Designing a minibinder against Halobacillus YtxJ

The target is YtxJ, a bacillithiol system protein from Halobacillus, and the sequence used here may be one domain of it.

Target sequence: MSIQLLKTKEEFAKVLNNEPIFFLLKHSLTCPISATAESEYEQYSQHSKIPCYELFVQDARELSNQVASDFEVRHQSPQAILFKDQQVAWHDSHGKLTKERLKHAAVEE

The binder is a 65-residue miniprotein, with an N-terminal loop leading into a pair of helices.

Starting binder: GVGNFNEALMKTRQDFEDFFNDVESVMKEDIAEGSPRALRLAREYRRMYERVKRRARRKGFRFDR

The site centers on the target loop from Leu29 to Ile33, flanked by Arg61 on a helix, Ser77 and His94 on other loops, and His27 and Phe56 on strands. At the start, binder Phe5, Phe19, Val23, Tyr45 and Met48 gather around target Pro32. Binder Asp15 and Asp18 form salt bridges with target Arg61, while binder Asp22 hydrogen bonds to target Ser77 and His94.

All the structures and binding outcomes here are computational predictions, and none comes from an assay. Each mutant is built on and compared with the template, meaning the best design so far. Changes always refer to binder residues.

Mutant 1. Ser25Ala is expected to be a stronger binder than the starting design. In the first helix, Ser25 grazes target Gln76 and His94, and the alanine keeps only a light touch on His94. The contacts do not explain the gain, though alanine favors a helix more than serine does and may steady this segment. The mutant becomes the template.

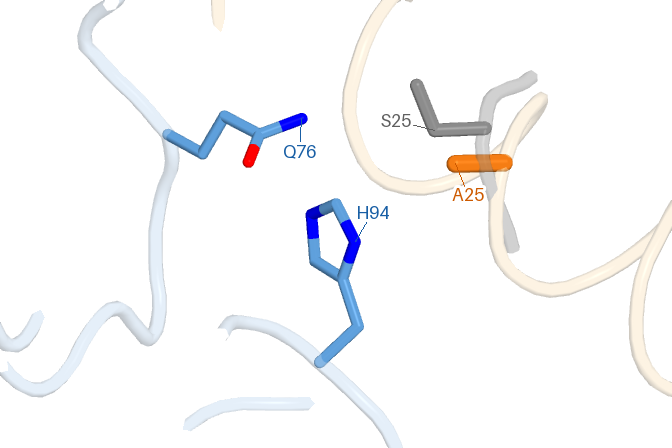
Ser25Ala beside target Gln76 and His94, with the old side chain in gray, the new one in orange and target residues in blue. The close-ups each come from a single predicted structure, whose polar contacts are dashed; the discussion ignores those that don't recur across predictions.

Mutant 2. Asp22Gln + Tyr45Leu is expected to bind far more weakly, and the model cannot place it with confidence. In the template, Asp22 on the first helix hydrogen bonds to target His94 and to both the backbone and side chain of Ser77. Tyr45, on the second helix, lies against target Pro32 and Ile33. Glutamine is longer and uncharged, and leucine lacks the broad ring, so either could be responsible. Neither is kept.

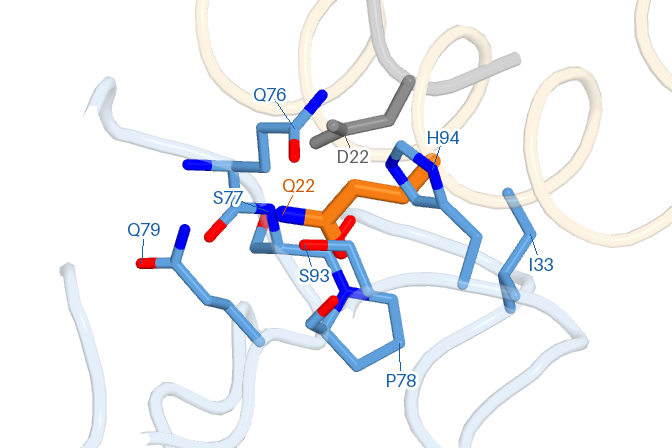
Asp22Gln overlaid on the template's pose, near target Ser77, His94 and their neighbors.

Mutant 3. Phe5Tyr + Met48Leu + Arg62Glu leaves predicted binding about the same. In the N-terminal loop, Tyr5 keeps the phenylalanine's contacts with target Thr30 and Pro32 and adds Cys31, while binder Asn6 gains a backbone-to-backbone hydrogen bond with target Leu29. Leu48 rests on target Pro32 as the methionine does, and position 62 has no lasting target contact in either form. The changes could each be neutral or could offset one another. The template stays.

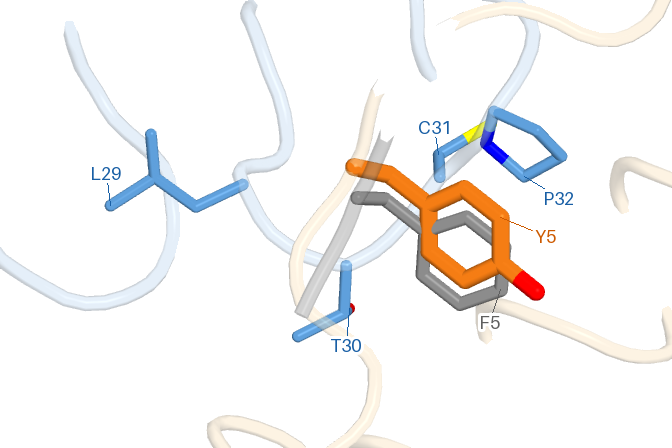
Phe5Tyr beside target Leu29, Thr30, Cys31 and Pro32.

Mutant 4. With Leu9Tyr, the expectation is a much weaker binder, and no reliable pose emerges. Leu9 sits in the N-terminal loop against target Leu29. A tyrosine ring is longer and more rigid, and probably cannot fit where the two loops meet. Leucine is retained.

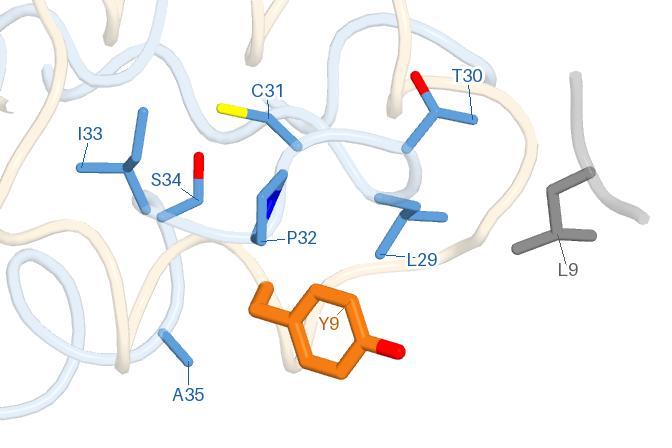
Leu9Tyr overlaid on the template's pose, by the target stretch from Leu29 to Ala35.

Mutant 5. Phe5Tyr + Leu9Ala + Val26Tyr is expected to be a weaker binder. Tyr26, on the first helix, keeps the valine's contacts with target Ile33 and His94, reaches Pro78 and hydrogen bonds to the Ser77 backbone. However, the pose shifts. Binder Glu29 gains a hydrogen bond to target His94, but binder Asp22 loses hold of that histidine and binder Val23 leaves target Pro32. Tyr5 meets only target Pro32, and Ala9 trades packing on target Leu29 for a brush with Thr30. The bulky ring at 26 may be levering the binder aside, although no mutant tests it alone. All three changes are dropped.

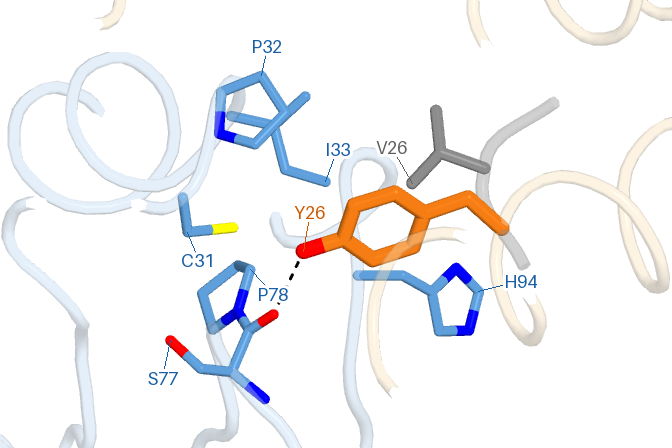
Val26Tyr among target Ile33, Ser77, Pro78 and His94.

Mutant 6. Val2Ile is expected to bind about as well as the template. Near the tip of the N-terminal loop, Val2 only skims target Pro32, and the isoleucine finds no consistent partner. An extra methylene presumably matters little on so loosely engaged a residue, and the change is not adopted.

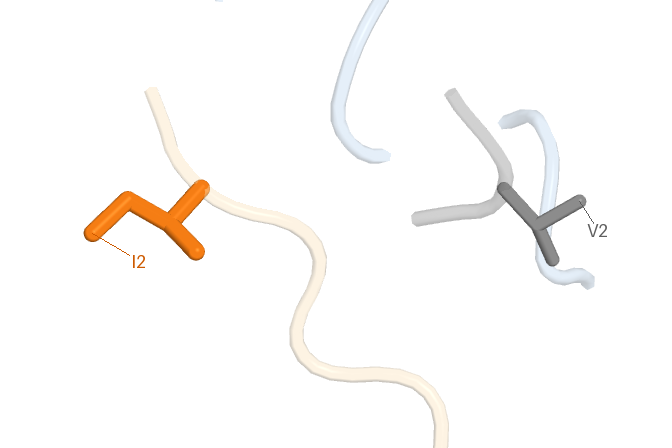
Val2Ile with the old binder overlaid on the new pose, and no target residue near enough to be drawn.

Mutant 7. A far weaker binder is predicted for Asp15Ala + Tyr45Arg, which has no dependable pose. Alanine cannot make the salt bridge from Asp15, on the first helix, to target Arg61. Arginine at 45 replaces the ring covering target Pro32 and Ile33 with a charged chain, a poor match for that nonpolar surface. Either could account for the loss, and both are discarded.

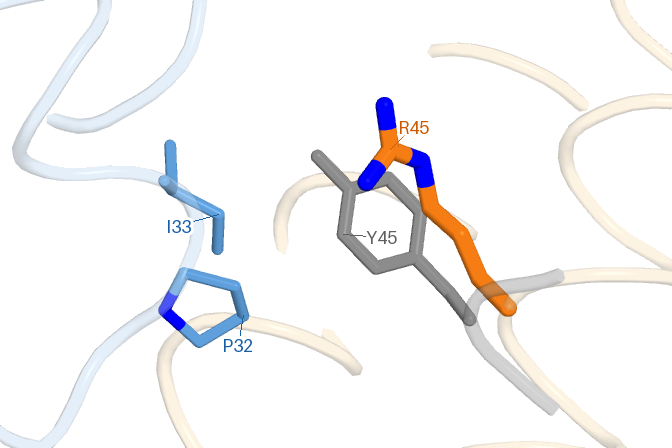
Tyr45Arg overlaid on the template's pose, next to target Pro32 and Ile33.

Mutant 8. Phe5Leu + Asp15Tyr + Glu29Gln is also expected to bind much more weakly, with its placement left uncertain. It removes the ring that lies on target Thr30 and Pro32, along with the charge that pairs with target Arg61. Binder Glu29, further along the first helix, has only glancing contact with target His94 and Gly95. The first two changes are therefore likelier causes, but they cannot be separated. The template is unchanged.

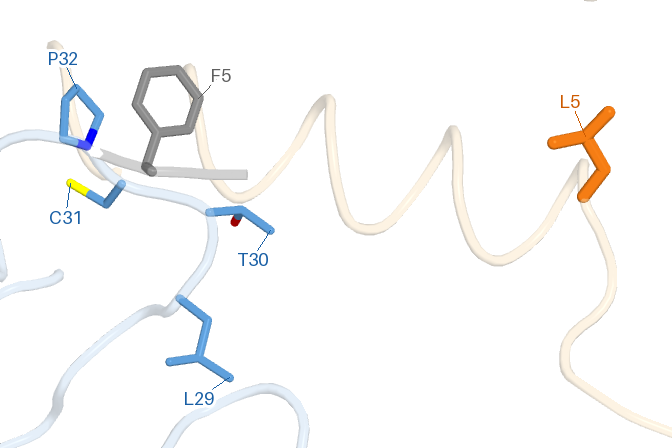
Phe5Leu overlaid on the template's pose, beside target Leu29 through Pro32.

Mutant 9. Phe5Tyr alone is expected to be a stronger binder. As in mutant 3, the ring adds target Cys31 to its contacts with Thr30 and Pro32, and the backbone of binder Asn6 bonds to that of target Leu29. Tyrosine seems to preserve the aromatic packing while seating the loop more closely. This suggests that the accompanying changes in mutants 3 and 5 mask its benefit. Tyr5 joins the template.

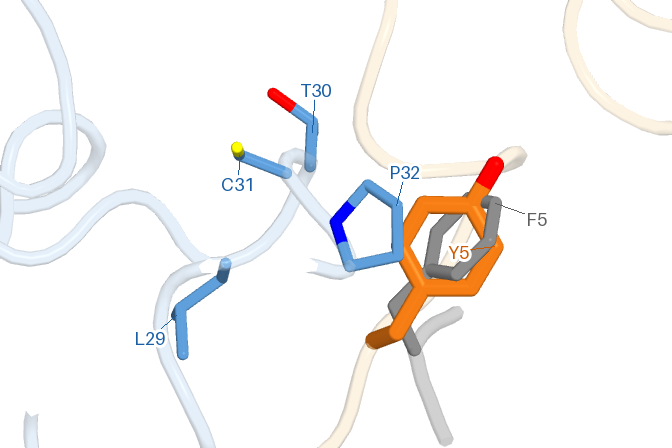
Phe5Tyr as a single change, against target Leu29, Thr30, Cys31 and Pro32.

Mutant 10. Met10Ser sharply lowers predicted binding and yields no trustworthy pose. Met10, in the loop ahead of the first helix, rests on target Thr30. Serine is short and polar, so it probably leaves the threonine's methyl group uncovered and may also loosen the binder's own packing. Methionine stays.

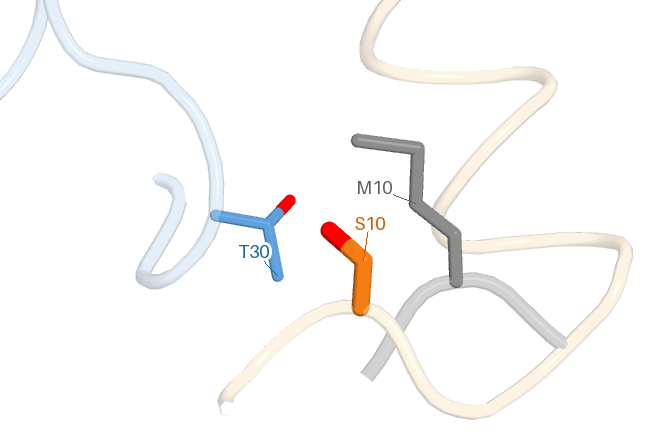
Met10Ser next to target Thr30.

Mutant 11. Gln14Met is expected to be a far weaker binder, again without a settled pose. Early in the first helix, Gln14 lies against target Arg61 and hydrogen bonds to target Asn65. Methionine has a similar length but no amide, and a nonpolar side chain may be ill suited to this polar edge of the site. The change is set aside.

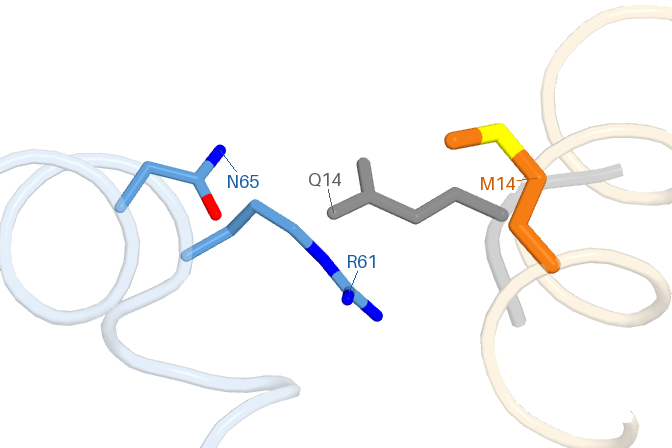
Gln14Met overlaid on the template's pose, near target Arg61 and Asn65.

Mutant 12. For Tyr5Gln + Leu9Trp, predicted binding falls steeply and the complex cannot be modelled with confidence. Glutamine gives up the ring that spans target Thr30, Cys31 and Pro32, while tryptophan brings a still larger ring to the spot beside target Leu29. This fits the crowding inferred from mutant 4, though either change might suffice. Neither goes forward.

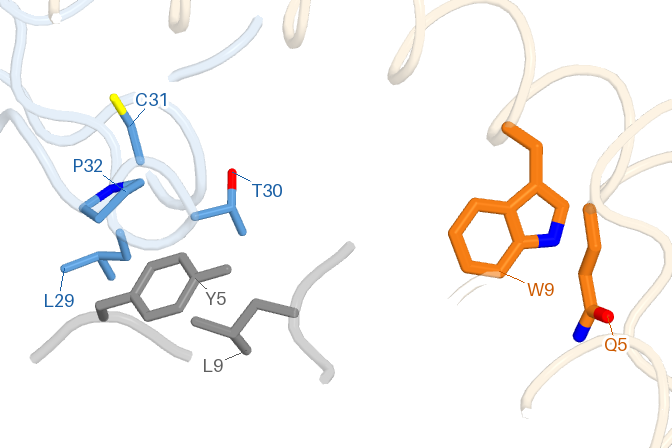
Tyr5Gln + Leu9Trp overlaid on the template's pose, along target Leu29 through Pro32.

Mutant 13. Gly3Arg + Asn4Arg is expected to be a stronger binder. Gly3 only brushes target His27 and Ala35, whereas Arg3 lays its long chain on target Leu29 and Phe56 and forms a salt bridge with Asp59. Arg4, like the asparagine, just grazes target Leu29, so the contacts point to position 3 as the likelier contributor. Elsewhere, binder Ala25 settles on target His94 and binder Glu29 bonds to the target Gly95 backbone. Binder Asp18 loses its salt bridge to target Arg61, and binder Asp22 loses a hydrogen bond to target Ser77. Both arginines are carried forward.

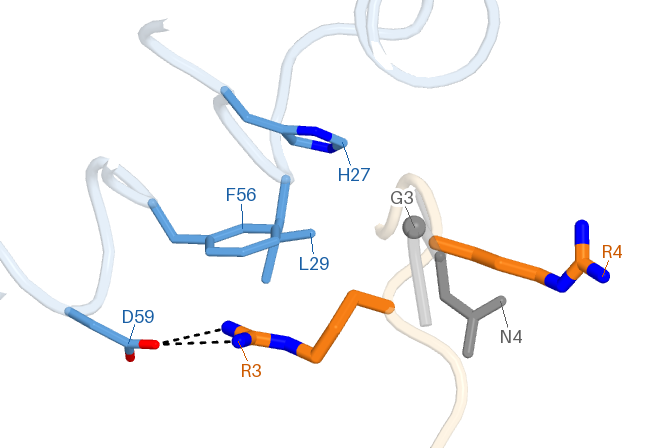
Gly3Arg + Asn4Arg with target His27, Leu29, Phe56 and Asp59.

Mutant 14. Predicted binding rises with Val2Ile + Met10Ile + Gln14Asp. Unlike in mutant 6, Ile2 now finds a partner, target Glu38, perhaps because the loop is anchored differently. Ile10 keeps a nonpolar contact with target Thr30. Gln14 has no stable target contact in this template, and Asp14 puts a negative charge just within reach of target Arg61. Binder Asp18 regains its salt bridge to that arginine and bonds to target His75, while binder Asp15 packs against target Thr30. The credit cannot be divided, and all three changes enter the template.

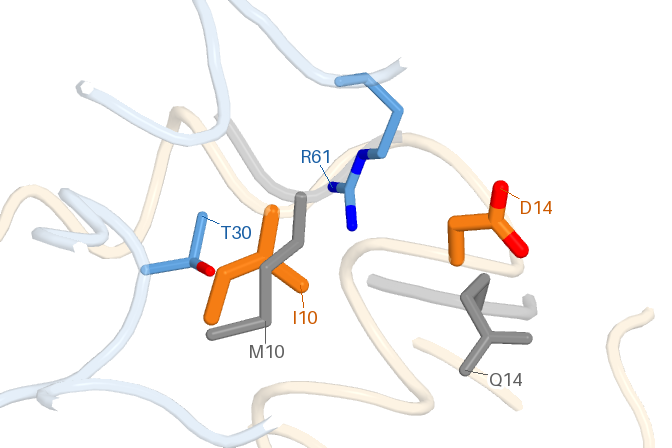
Met10Ile + Gln14Asp near target Thr30 and Arg61.

Mutant 15. Ile2Val + Asp15Gly is expected to be a much weaker binder and lacks a credible pose. Valine shortens the side chain touching target Glu38. Glycine removes both the salt bridge to target Arg61 and the packing on Thr30, and it also tends to destabilize helices. Position 15 is the stronger suspect, since every mutant that replaces this aspartate fares very poorly, though always alongside other changes. The template is kept.

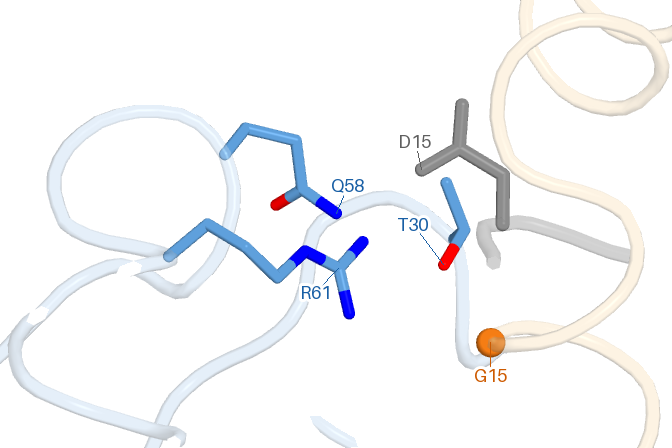
Asp15Gly overlaid on the template's pose, with target Thr30, Gln58 and Arg61.

Mutant 16. Arg3Gly + Asp14Gln, which restores two starting residues, is expected to bind more weakly. Gly3 retains the backbone hydrogen bond that Arg3 now makes to target His27, but loses the side-chain contacts with Leu29, Phe56 and Asp59. Gln14 gives up the light touch on target Arg61. Binder Asp15, Asp18 and Asp22 also lose contacts with target Thr30, His75 and Ser77, respectively, suggesting a general loosening. Arg3 and Asp14 remain.

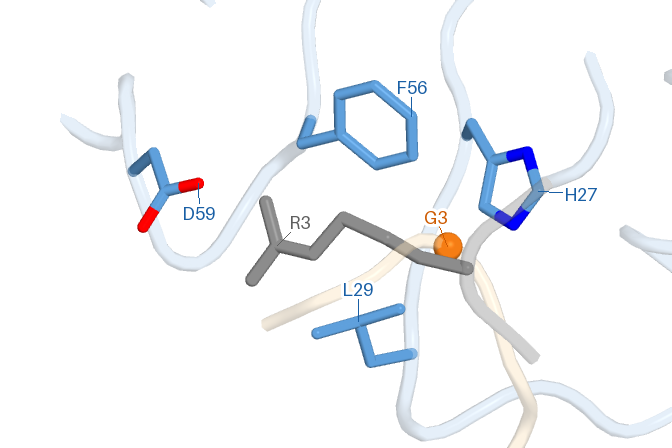
Arg3Gly beside target His27, Leu29, Phe56 and Asp59.

Mutant 17. Leu9Ala + Arg46Lys is expected to be a stronger binder. Ala9 still packs on target Leu29, and position 46, on the second helix, makes no persistent target contact before or after. Binder Arg3 adds packing on target His27 and binder Asp15 bonds to target Gln58, while binder Phe19 leaves target Pro32 and binder Tyr45 leaves Ile33. A small residue at 9 may let the loop settle closer, which would fit the results with large rings there. Alanine is never tested alone, however, and it also appears in the weaker mutant 5. Both changes are adopted.

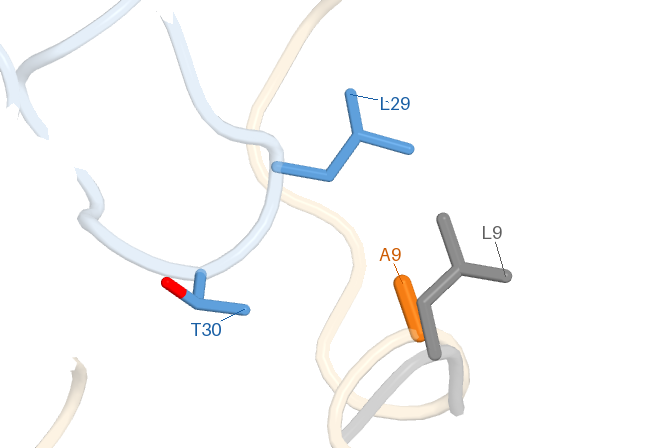
Leu9Ala next to target Leu29 and Thr30.

Mutant 18. With Arg3Gly + Ala25Ser, a far weaker binder is expected. Gly3 loses the contacts with target His27 and Asp59 and only skims Leu29 and Phe56. Ser25 grazes target Gln76 and His94, where the alanine packs on the histidine. Binder Ile2 moves from target Ala35 and Ser39 to Phe56, and binder Asp15 loses its bond to target Gln58, although binder Tyr45 regains target Ile33. In light of mutants 1 and 16, both reversions probably contribute. Neither is kept.

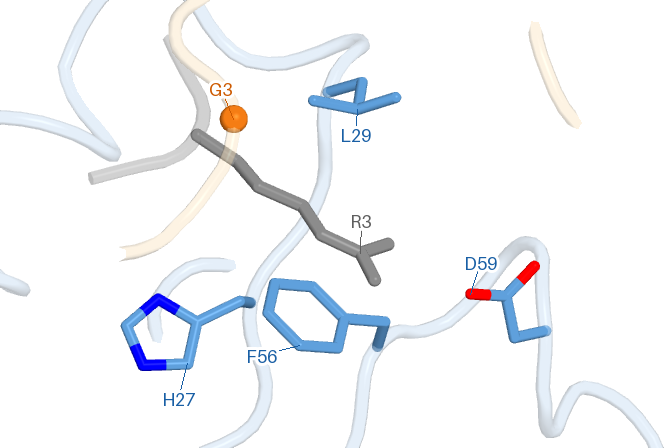
Arg3Gly, here paired with Ala25Ser, near target His27, Leu29, Phe56 and Asp59.

Mutant 19. Arg3Leu is expected to be a weaker binder. Leucine keeps the backbone hydrogen bond to target His27 and the packing on His27, Leu29 and Phe56. It cannot form the salt bridge with target Asp59, and binder Ile2 also slips off target Ser39. With most packing preserved, this single change suggests that the arginine's charge matters in its own right. Arg3 stays.

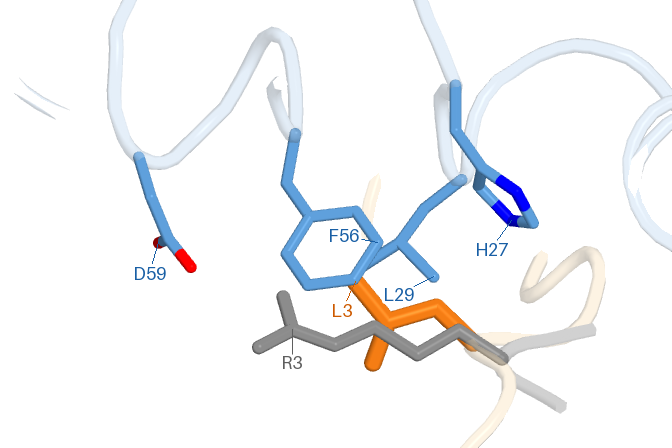
Arg3Leu among target His27, Leu29, Phe56 and Asp59.

The best design overall is mutant 17, which carries Val2Ile + Gly3Arg + Asn4Arg + Phe5Tyr + Leu9Ala + Met10Ile + Gln14Asp + Ser25Ala + Arg46Lys. It is expected to be a far stronger binder than the starting design, and its interface is modelled with confidence.

Final binder: GIRRYNEAAIKTRDDFEDFFNDVEAVMKEDIAEGSPRALRLAREYKRMYERVKRRARRKGFRFDR

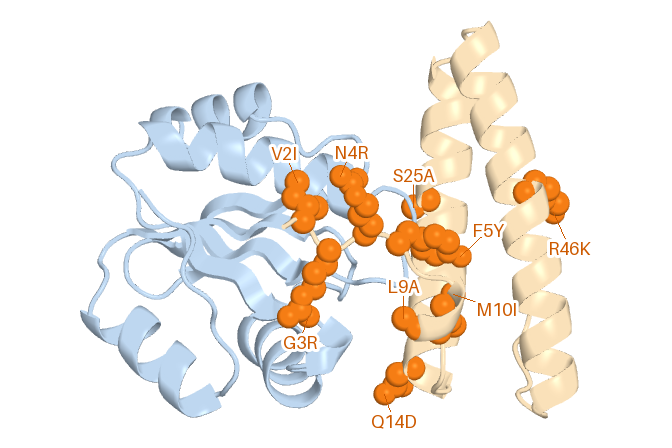
The whole final complex, with the target in pale blue, the binder in pale orange and side chains that differ from the start as orange spheres.

For this target, the predictions favor a binder whose N-terminal loop fits closely along target Leu29 to Pro32. That means arginine at binder position 3 to cover target Leu29 and Phe56 and pair with Asp59, tyrosine at 5, a small residue such as alanine at 9, and a nonpolar side chain at 10 against target Thr30. On the first helix, they favor aspartates at 15 and 18 facing target Arg61, a polar or acidic residue at 14, Asp22 bonding to target Ser77 and His94, and compact Ala25 and Val26 beside that histidine. Binder Val23, Tyr45 and Met48 complete the nonpolar cover over target Pro32.

The predictions disfavor losing the charge at binder position 3, a large ring at 9, serine at 10 or 25, and methionine at 14. They also argue against replacing Asp15, Asp22 or Tyr45, removing the ring at 5, or enlarging Val26, although that evidence comes only from combined changes.